The starting design is a 72-residue helical minibinder that lays its first two helices against an NADH-quinone oxidoreductase from Mitsuokella, at a site made mostly of loops.

Target sequence: MKQRCLTEGELLRLKKKFPTISIEESTRPAIYASCEELVPLVAFLKTDADLSFTHLSCLTAVDLKDAIDVVYYLFSELLDACAVIKVRLDRDTPEVPSITGVFPGANFEEREVYDLMGVRFAGHPDLRRILMPENFEGHPLRKDFVYKKPVPPKAIRTGTRKEAEA

Starting binder: LNEEFKLLLREFKAVAAKNGIESDEELRREFQILIDGFFDAHAKHMPEDDEEIEEAFRKEVREIIEAYKRRR

Here is the predicted structure of the unmutated complex.
Amino acid sequence: MKQRCLTEGELLRLKKKFPTISIEESTRPAIYASCEELVPLVAFLKTDADLSFTHLSCLTAVDLKDAIDVVYYLFSELLDACAVIKVRLDRDTPEVPSITGVFPGANFEEREVYDLMGVRFAGHPDLRRILMPENFEGHPLRKDFVYKKPVPPKAIRTGTRKEAEA
Amino acid sequence: LNEEFKLLLREFKAVAAKNGIESDEELRREFQILIDGFFDAHAKHMPEDDEEIEEAFRKEVREIIEAYKRRR
């Protein structure tokens, strides 16, 4: 909100260290990283003494119809600044490395994105649905999602199991 | 359907944060209350291209959310 973005000098420094990142120019610049560079990039942002982006403010995904972007919002108290990192994924097999090794607080947010958008997080310690039932078919935040009323699941039991189920 | 599900999710997350609902079991149990009603409402209003029916669905979704929030 009132937090500044990275300066041109800060972005140039990142580009020199991570030459394959690209900068999306706008009123709020974003850094596009590859899957291979994501974890090293966020680790550098967190641990570099002059950057110190020690807080993961938000982790989300955006369905762009022909791709899925995973978006990371990092915050530095030192700089009073927000950094926006995006990784563009294949829509049909979206996979990105987990950042839980750098930001343990990403655990549930990665599970939410997996649950609702179908993005897999390689190396996540316990990647499974967190909101939808385990047997739910599909990912309801995807733009191609179609609801089919499920057959009552046998894998989920309550104390009120129906007698008439075949 | 997508926009109404996003509304449902946003309102649930606000309630969960306010009430300290963070564990797997609590999140799933509480969200189940909303999604059961949501998809029942969607099935009742199946035709996608009728503006009147879509508005009725949106109204029902808002009623489901309001009822859930009153319980909390």
């Amino acid at each position: 909100m009132k937090q500044r973005c990275l300066t041109e000098g800060e972005l140039l420094r990142l580009k020199k260290k991570f030459p394959t990142i690209s900068i999306e120019e706008s009123t709020r610049p974003a850094i596009y990283a590859s899957c291979e560079e994501l974890v090293p990039l966020v680790a550098f942002l967190k641990t570099d003494a002059d950057l110190s982006f020690t807080h993961l403010s938000c982790l989300t995904a955006v369905d762009l119809k022909d791709a899925i972007d995973v978006v990371y919002y990092l915050f530095s108290e030192l700089l009073d600044a927000c950094a926006v990192i995006k990784v563009r994924l294949d829509r049909d097999t979206p996979e990105v490395p987990s950042i839980t090794g750098v930001f343990p607080g990403a655990n549930f947010e990665e599970r939410e994105v997996y649950d609702l958008m179908g993005v897999r997080f390689a190396g996540h310690p316990d990647l499974r649905r967190i909101l939808m039932p385990e047997n739910f078919e599909g990912h309801p935040l995807r733009k191609d999602f179609v609801y089919k009323k499920p057959v009552p699941p046998k894998a989920i039991r309550t104390g009120t199991r129906k007698e008439a189920e075949a | 359907l997508n926009e109404e599900f996003k509304l449902l999710l946003r309102e649930f997350k606000a309630v969960a944060a306010k009430n300290g609902i963070e564990s797997d079991e609590e999140l799933r149990r509480e969200f189940q209350i909303l999604i059961d009603g949501f998809f029942d409402a969607h099935a009742k209003h199946m035709p996608e291209d009728d503006e009147e029916i879509e508005e009725a669905f949106r109204k029902e979704v808002r009623e489901i959310i309001e009822a859930y929030k009153r319980r909390r």

All structures and binding effects described here are computed, and none has been measured.

Binder helix 1 presents F5, L9 and F12 to a hydrophobic patch formed by the target's L116, L131, M132, P140 and L141. Helix 2 runs from a charged end, where D24 pairs with target R111 and R128, to an aromatic end, where F39 meets target F136, F145 and Y147. Each mutant is compared with the incumbent, the best design so far, which is initially this one.

## Mutant 1: L27Y/F39M

On binder helix 2, L27 touches target F108 and I130, while F39 sits in the aromatic cluster. Carrying L27Y/F39M, the modelled complex appears less stable than the incumbent. No reliable pose emerges, but tyrosine may be too bulky at 27, and methionine lacks a flat face to offer the target's rings.

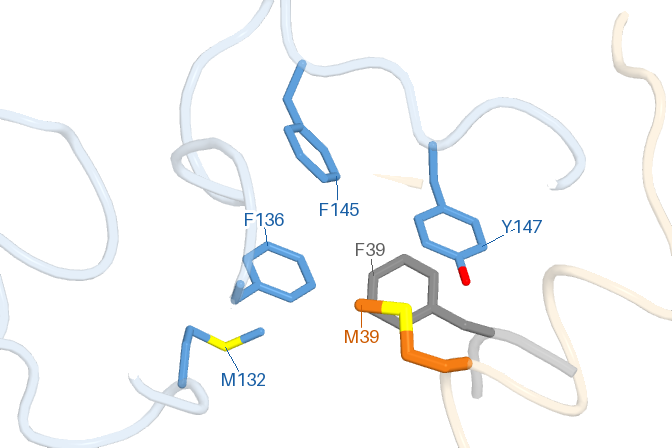
F39M near target F136, F145 and Y147, with the old side chain gray, the new one orange and target residues blue. Only one of the repeated predictions is pictured each time, with dashes for its possible hydrogen bonds; the description keeps to bonds found in a majority of the models.

## Mutant 2: F5R/E22Y

Binder F5 nestles among target L116, M132, P140 and L141, whereas loop residue E22 only grazes target F108. F5R/E22Y is predicted to weaken binding greatly. The new contacts are uncertain, but the likelier culprit is arginine, whose charge would be costly to bury in a nonpolar patch.

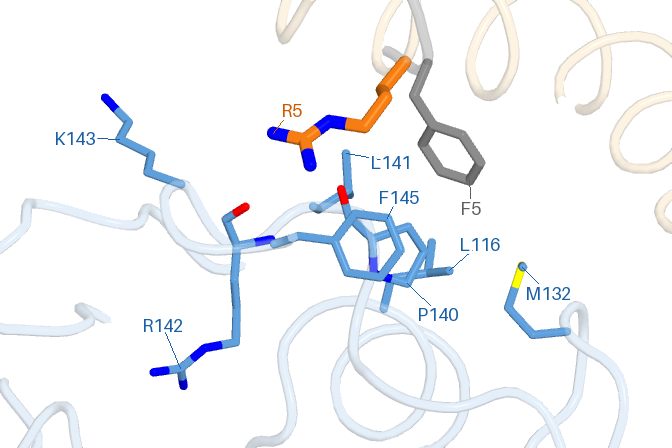
F5R laid onto the earlier design's pose, near target L116, M132, P140 and L141.

## Mutant 3: D40E/H42F

Late in binder helix 2, D40 has no lasting partner and H42 just brushes target Y147. With D40E/H42F, predicted affinity stays about the same, so the incumbent stands. Neither new side chain holds a target contact, which probably explains the indifference.

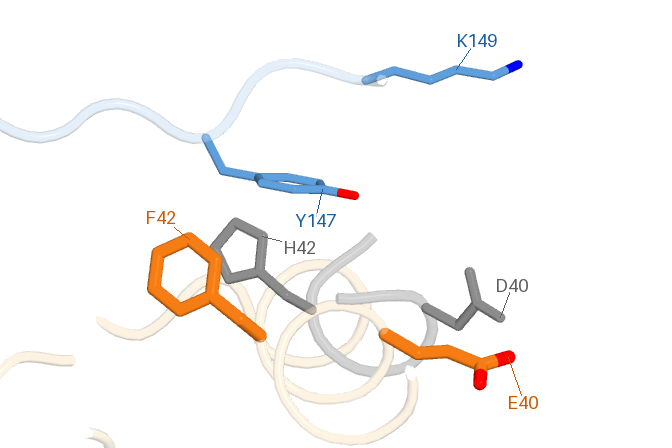
D40E and H42F with target Y147 and K149.

## Mutant 4: D24G/F31I

Binder D24 forms salt bridges with target R111 and R128, and F31 covers target L131 and M132. Carrying D24G/F31I, the binder is expected to attach far less firmly. Its placement is unresolved. Glycine removes the charge and tends to loosen helices, while isoleucine has less reach than phenylalanine, so either could be responsible.

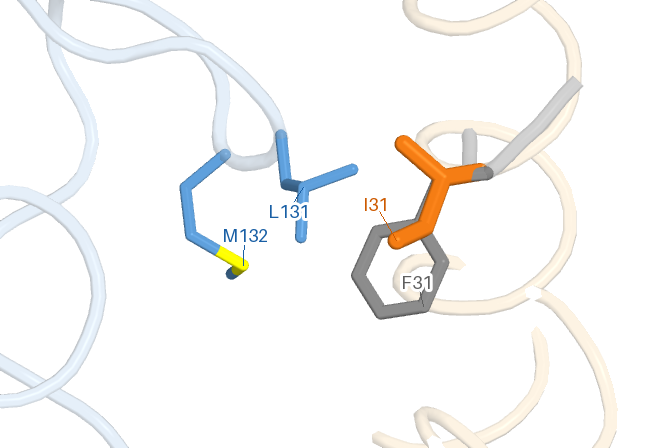
F31I superimposed on the earlier design's pose, with target L131 and M132.

## Mutant 5: F5W/L27V

Binder F5 occupies the patch around target M132 and L141, and L27 leans on target F108 and I130. Bearing F5W/L27V, the binder is predicted to bind less strongly. There is no dependable geometry to inspect. Both positions stay hydrophobic, which suggests a problem of shape: tryptophan may crowd its site, or valine may fall short.

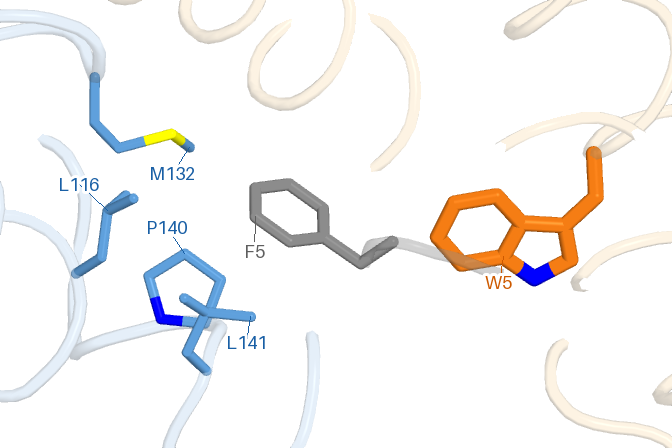
F5W placed on the earlier design's pose, with target L116, M132, P140 and L141.

## Mutant 6: E22I/R28V

Binder E22 skims target F108. Binder R28 hydrogen-bonds to the target's R129 backbone and pairs with E134, but lies close to the like charges of R111 and R128. Introduce E22I/R28V and you get a decline in computed binding. The pose is unclear, but valine cannot make the salt bridge, and that loss may outweigh any relief from repulsion.

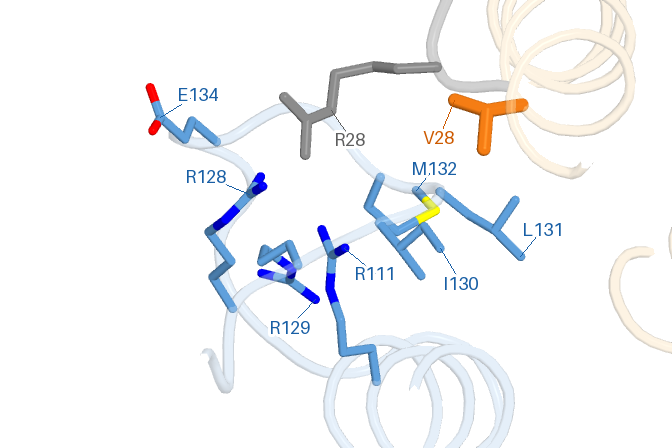
R28V beside target R111, R128, R129 and E134.

## Mutant 7: R28G/F39I

Binder R28 links to target R129 and E134, and F39 rests against target F136, F145 and Y147. With R28G/F39I, the modelled complex appears much less stable than the incumbent. No trustworthy arrangement results. Plausibly helix 2 loses its grip in two places, giving up a charge pair and an aromatic ring together.

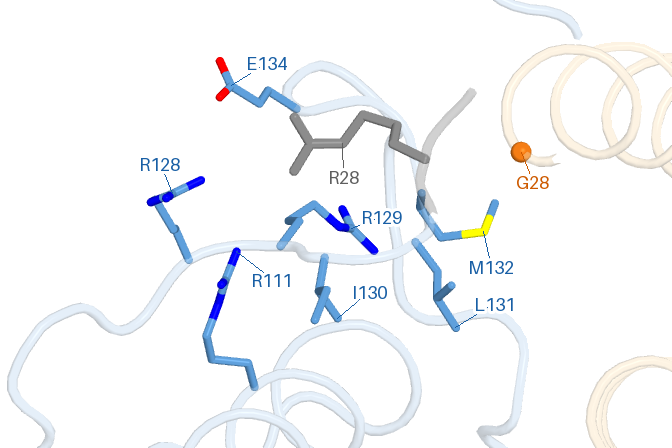
R28G laid onto the earlier design's pose, near target R128, R129 and E134.

## Mutant 8: R28K/F39K

The same binder positions, R28 by target E134 and F39 in the aromatic cluster, both become lysine. R28K/F39K is predicted to weaken binding sharply. Neither lysine can be placed with confidence. R28K preserves the charge, whereas F39K introduces one among the target's rings, making it the stronger suspect.

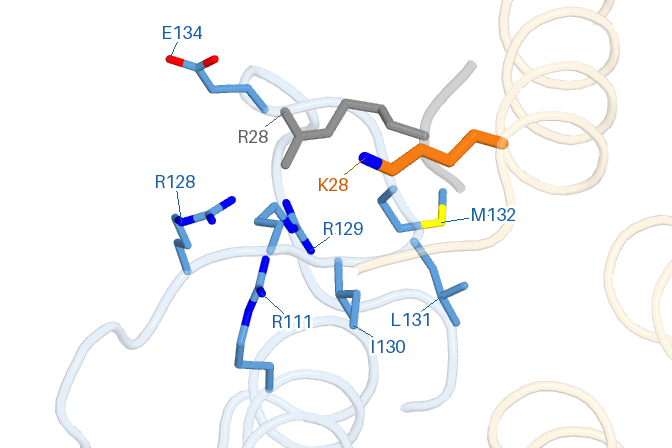
R28K with target R111, R128, R129 and E134.

## Mutant 9: F5Y/I35M

Binder F5 and I35 approach target M132 from different helices, with F5 also touching target L116, P140 and L141. For F5Y/I35M, predicted affinity falls far below the incumbent's. The binding mode is uncertain. Tyrosine's hydroxyl may lack a partner in this greasy patch, though the more flexible methionine could also contribute.

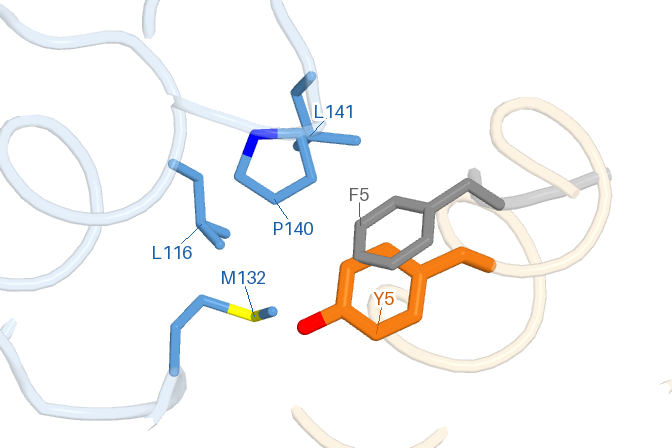
F5Y among target L116, M132, P140 and L141.

## Mutant 10: E22K/L27A

Binder E22 lies at the fringe of target F108, while L27 contacts both F108 and I130. Carrying E22K/L27A, the binder is expected to attach less firmly. No clear pose is available. Alanine probably leaves that hydrophobic surface uncovered, and the charge reversal may be unwelcome near an arginine-rich part of the target.

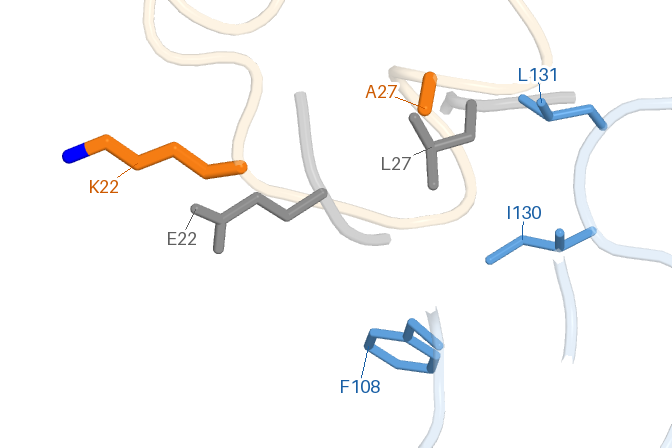
L27A and E22K with target F108, I130 and L131.

## Mutant 11: L9F/R28K

L9 on binder helix 1 touches target L116, and R28 pairs with target E134 beside R111 and R128. Bearing L9F/R28K, the binder is predicted to bind more strongly, and it becomes the incumbent.

F9 reaches target E112, L131 and L141 as well as L116. K28 keeps the E134 salt bridge and R129 backbone bond, rests on I130, and is no longer close to R111, although R128 remains nearby. Broader packing, reduced repulsion or both could account for the gain.

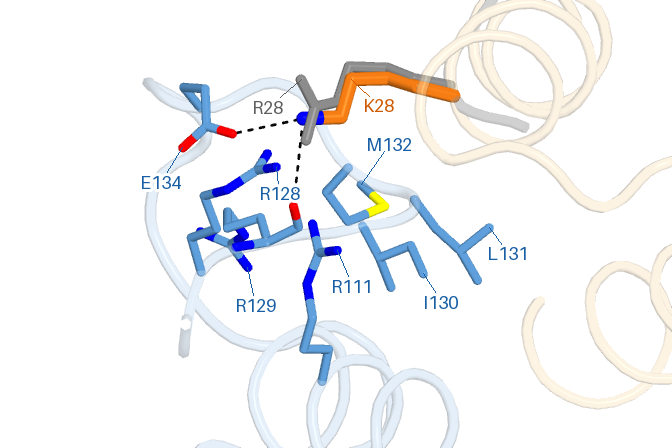
R28K alongside target R111, R128, R129, I130 and E134.

## Mutant 12: F5V/Q32I

Binder F5 sits against target L116, M132, P140 and L141, while Q32 on helix 2 scarcely reaches target P133. Introduce F5V/Q32I and you get a steep decline in predicted binding. The contacts cannot be assigned, but valine is probably too short to span the patch that the ring covers.

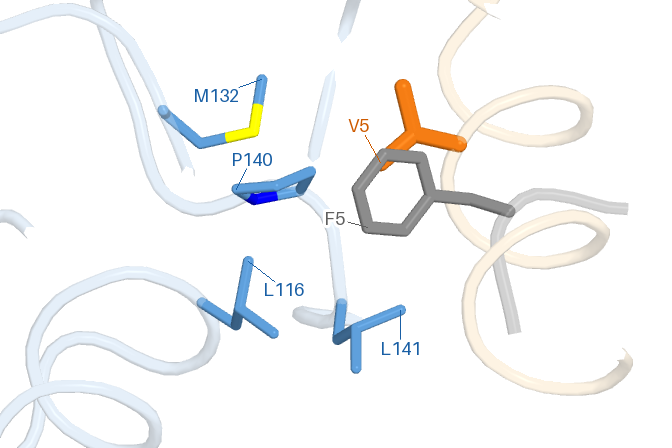
F5V facing target L116, M132, P140 and L141.

## Mutant 13: L1M/F9V

The binder's N-terminal L1 touches target F145, and F9 spreads across target E112, L116, L131 and L141. Carrying L1M/F9V, the modelled complex appears more stable than the incumbent, so both mutations go forward with K28.

M1 stays on F145, and V9 keeps just L116. Elsewhere, K28 adds packing with target R129 and L131, while F5 loses L116, L27 loses F108, and binder N2 loses a hydrogen bond to the target's R142 backbone. These contacts do not readily explain the gain, though a smaller residue at 9 might let the helices settle differently.

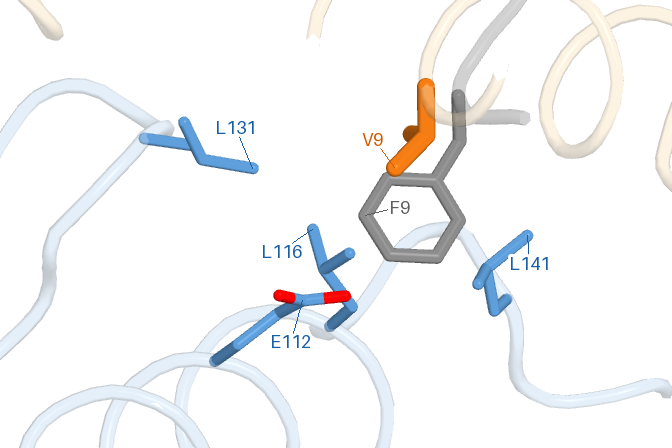
F9V with target E112, L116, L131 and L141.

## Mutant 14: D24M/F39V

Binder D24 pairs with target R111 and R128, and F39 meets target F136, F145 and Y147. D24M/F39V is predicted to weaken binding severely. Without a credible pose, the explanation rests on chemistry: methionine cannot balance the arginines, and valine likely covers little of the aromatic cluster.

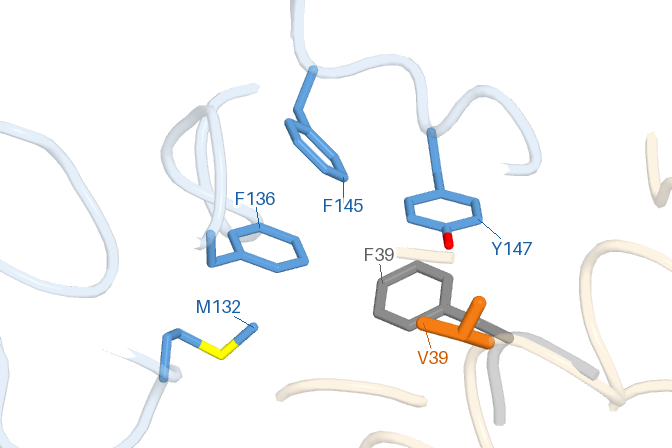
F39V near target M132, F136, F145 and Y147.

## Mutant 15: I35L/I53S

Binder I35 touches target M132, while I53 on helix 3 has no persistent target contact. With I35L/I53S, predicted affinity improves, and this mutant takes over as incumbent.

L35 touches target P133 as well as M132, and S53 stays off the interface. Binder M1 trades target F145 for Y147, F38 also gains Y147, and N2 settles against L141. Meanwhile F31 loses M132 and F39 loses F145. Leucine's different branching may suit this target loop better, although an indirect effect of I53S cannot be excluded.

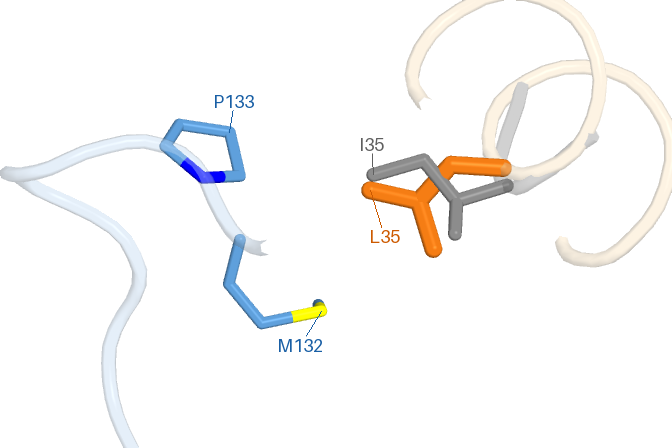
I35L beside target M132 and P133.

## Mutant 16: F5A/L27T

Binder F5 now contacts target M132, P140, L141 and Y147, and L27 contacts target I130. Carrying F5A/L27T, the binder is expected to attach much less firmly.

A5 reaches only L141, T27 has no steady partner, and the binder shifts. Its E22 picks up salt bridges to target R111 and R128 and its S23 bonds to the I130 backbone, but M1 and N2 let go of Y147 and L141. The new polar contacts apparently cannot repay the lost hydrophobic packing.

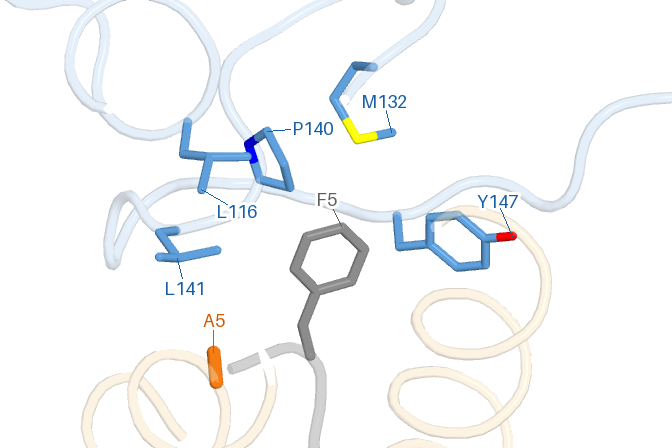
F5A with target M132, P140, L141 and Y147.

## Mutant 17: N2I/K13H

On binder helix 1, N2 touches target L141 and hydrogen-bonds to its backbone, while K13 forms a salt bridge with target E112. Bearing N2I/K13H, the binder is predicted to bind less strongly.

I2 still touches L141 but without the hydrogen bond, and H13 replaces the salt bridge with a hydrogen bond. Binder F5 regains target L116, while K28 and F38 shed packing. Weakening both polar links plausibly explains the decline.

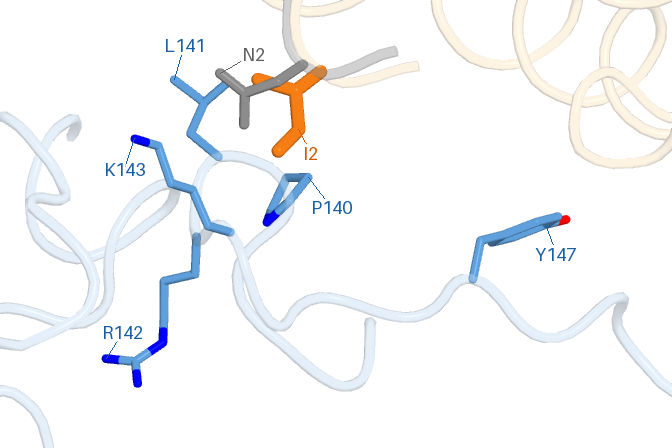
N2I near target P140, L141 and R142.

## Mutant 18: M1I/F12R

Binder M1 lies against target Y147, and F12 against target L131. Introduce M1I/F12R and you get a large drop in computed binding. I1 retains Y147, but R12 hardly reaches L131, and binder N2 and L35 lose packing with target L141 and P133, respectively. Swapping a ring for a charge beside leucine looks the more probable cause.

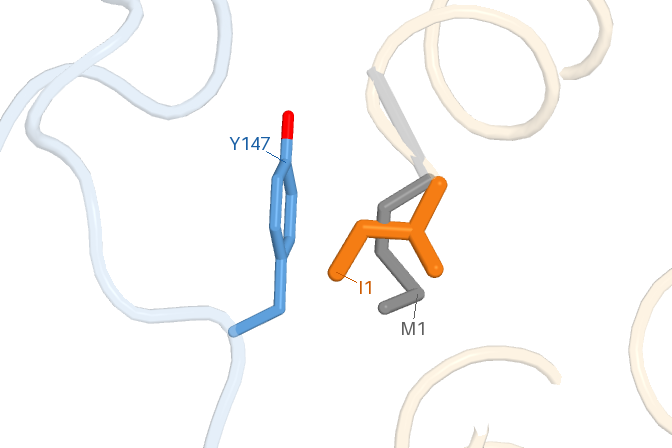
M1I beside target Y147, with the old binder laid onto the new pose.

## Mutant 19: F5Y/D40Y

Binder F5 touches target M132, P140, L141 and Y147, and in this incumbent D40 pairs with target K149. Carrying F5Y/D40Y, the modelled complex appears far less stable.

Y5 keeps only M132 and P140, Y40 finds no stable contact, and binder N2 and K28 lose some packing. Together with mutant 9, this suggests the hydroxyl fits poorly at position 5, though the lost salt bridge may share the blame.

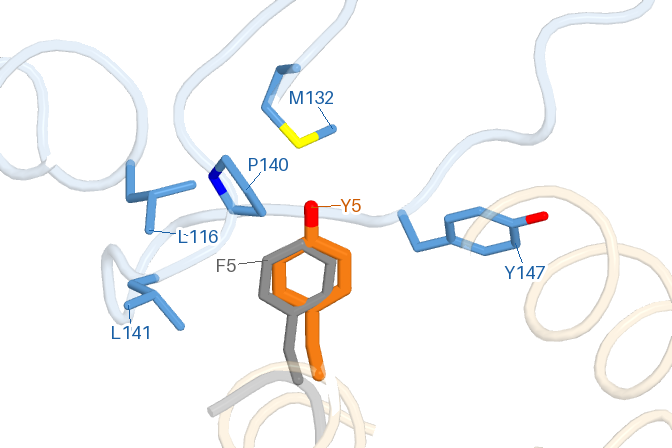
F5Y with target M132, P140, L141 and Y147.

## What this target wants

The best design is mutant 15, which carries L1M/L9V/R28K/I35L/I53S relative to the start. It is predicted to bind far better than the starting design, with a confidently modelled interface.

Final binder: MNEEFKLLVREFKAVAAKNGIESDEELKREFQILLDGFFDAHAKHMPEDDEESEEAFRKEVREIIEAYKRRR

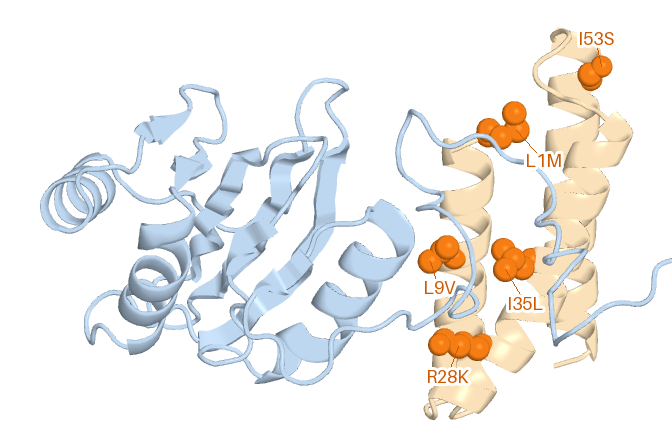
The final complex, with the target pale blue, the binder pale orange and side chains that differ from the start as orange spheres.

Because the mutations come in pairs, preferences at single positions are inferences. The predictions most consistently favor phenylalanine at binder position 5, against target M132, P140 and L141, and at 39, against target F136 and Y147. Every mutant that replaces either fares worse. Between them, the favored binder surface is hydrophobic: F12 and F31 on target L131, L27 on I130, and L35 on M132 and P133. Position 9 accommodates different nonpolar sizes, with valine alongside M1 ranking highest.

Around that core, the predictions favor matched polar groups: binder D24 facing target R111 and R128, K13 facing E112, K28 reaching E134 and the R129 backbone, and N2 bonding to the L141 backbone. They argue against putting charges at binder positions 5, 12 or 39, shrinking or enlarging F5 and L27, and stripping the charged side chains from 24 and 28.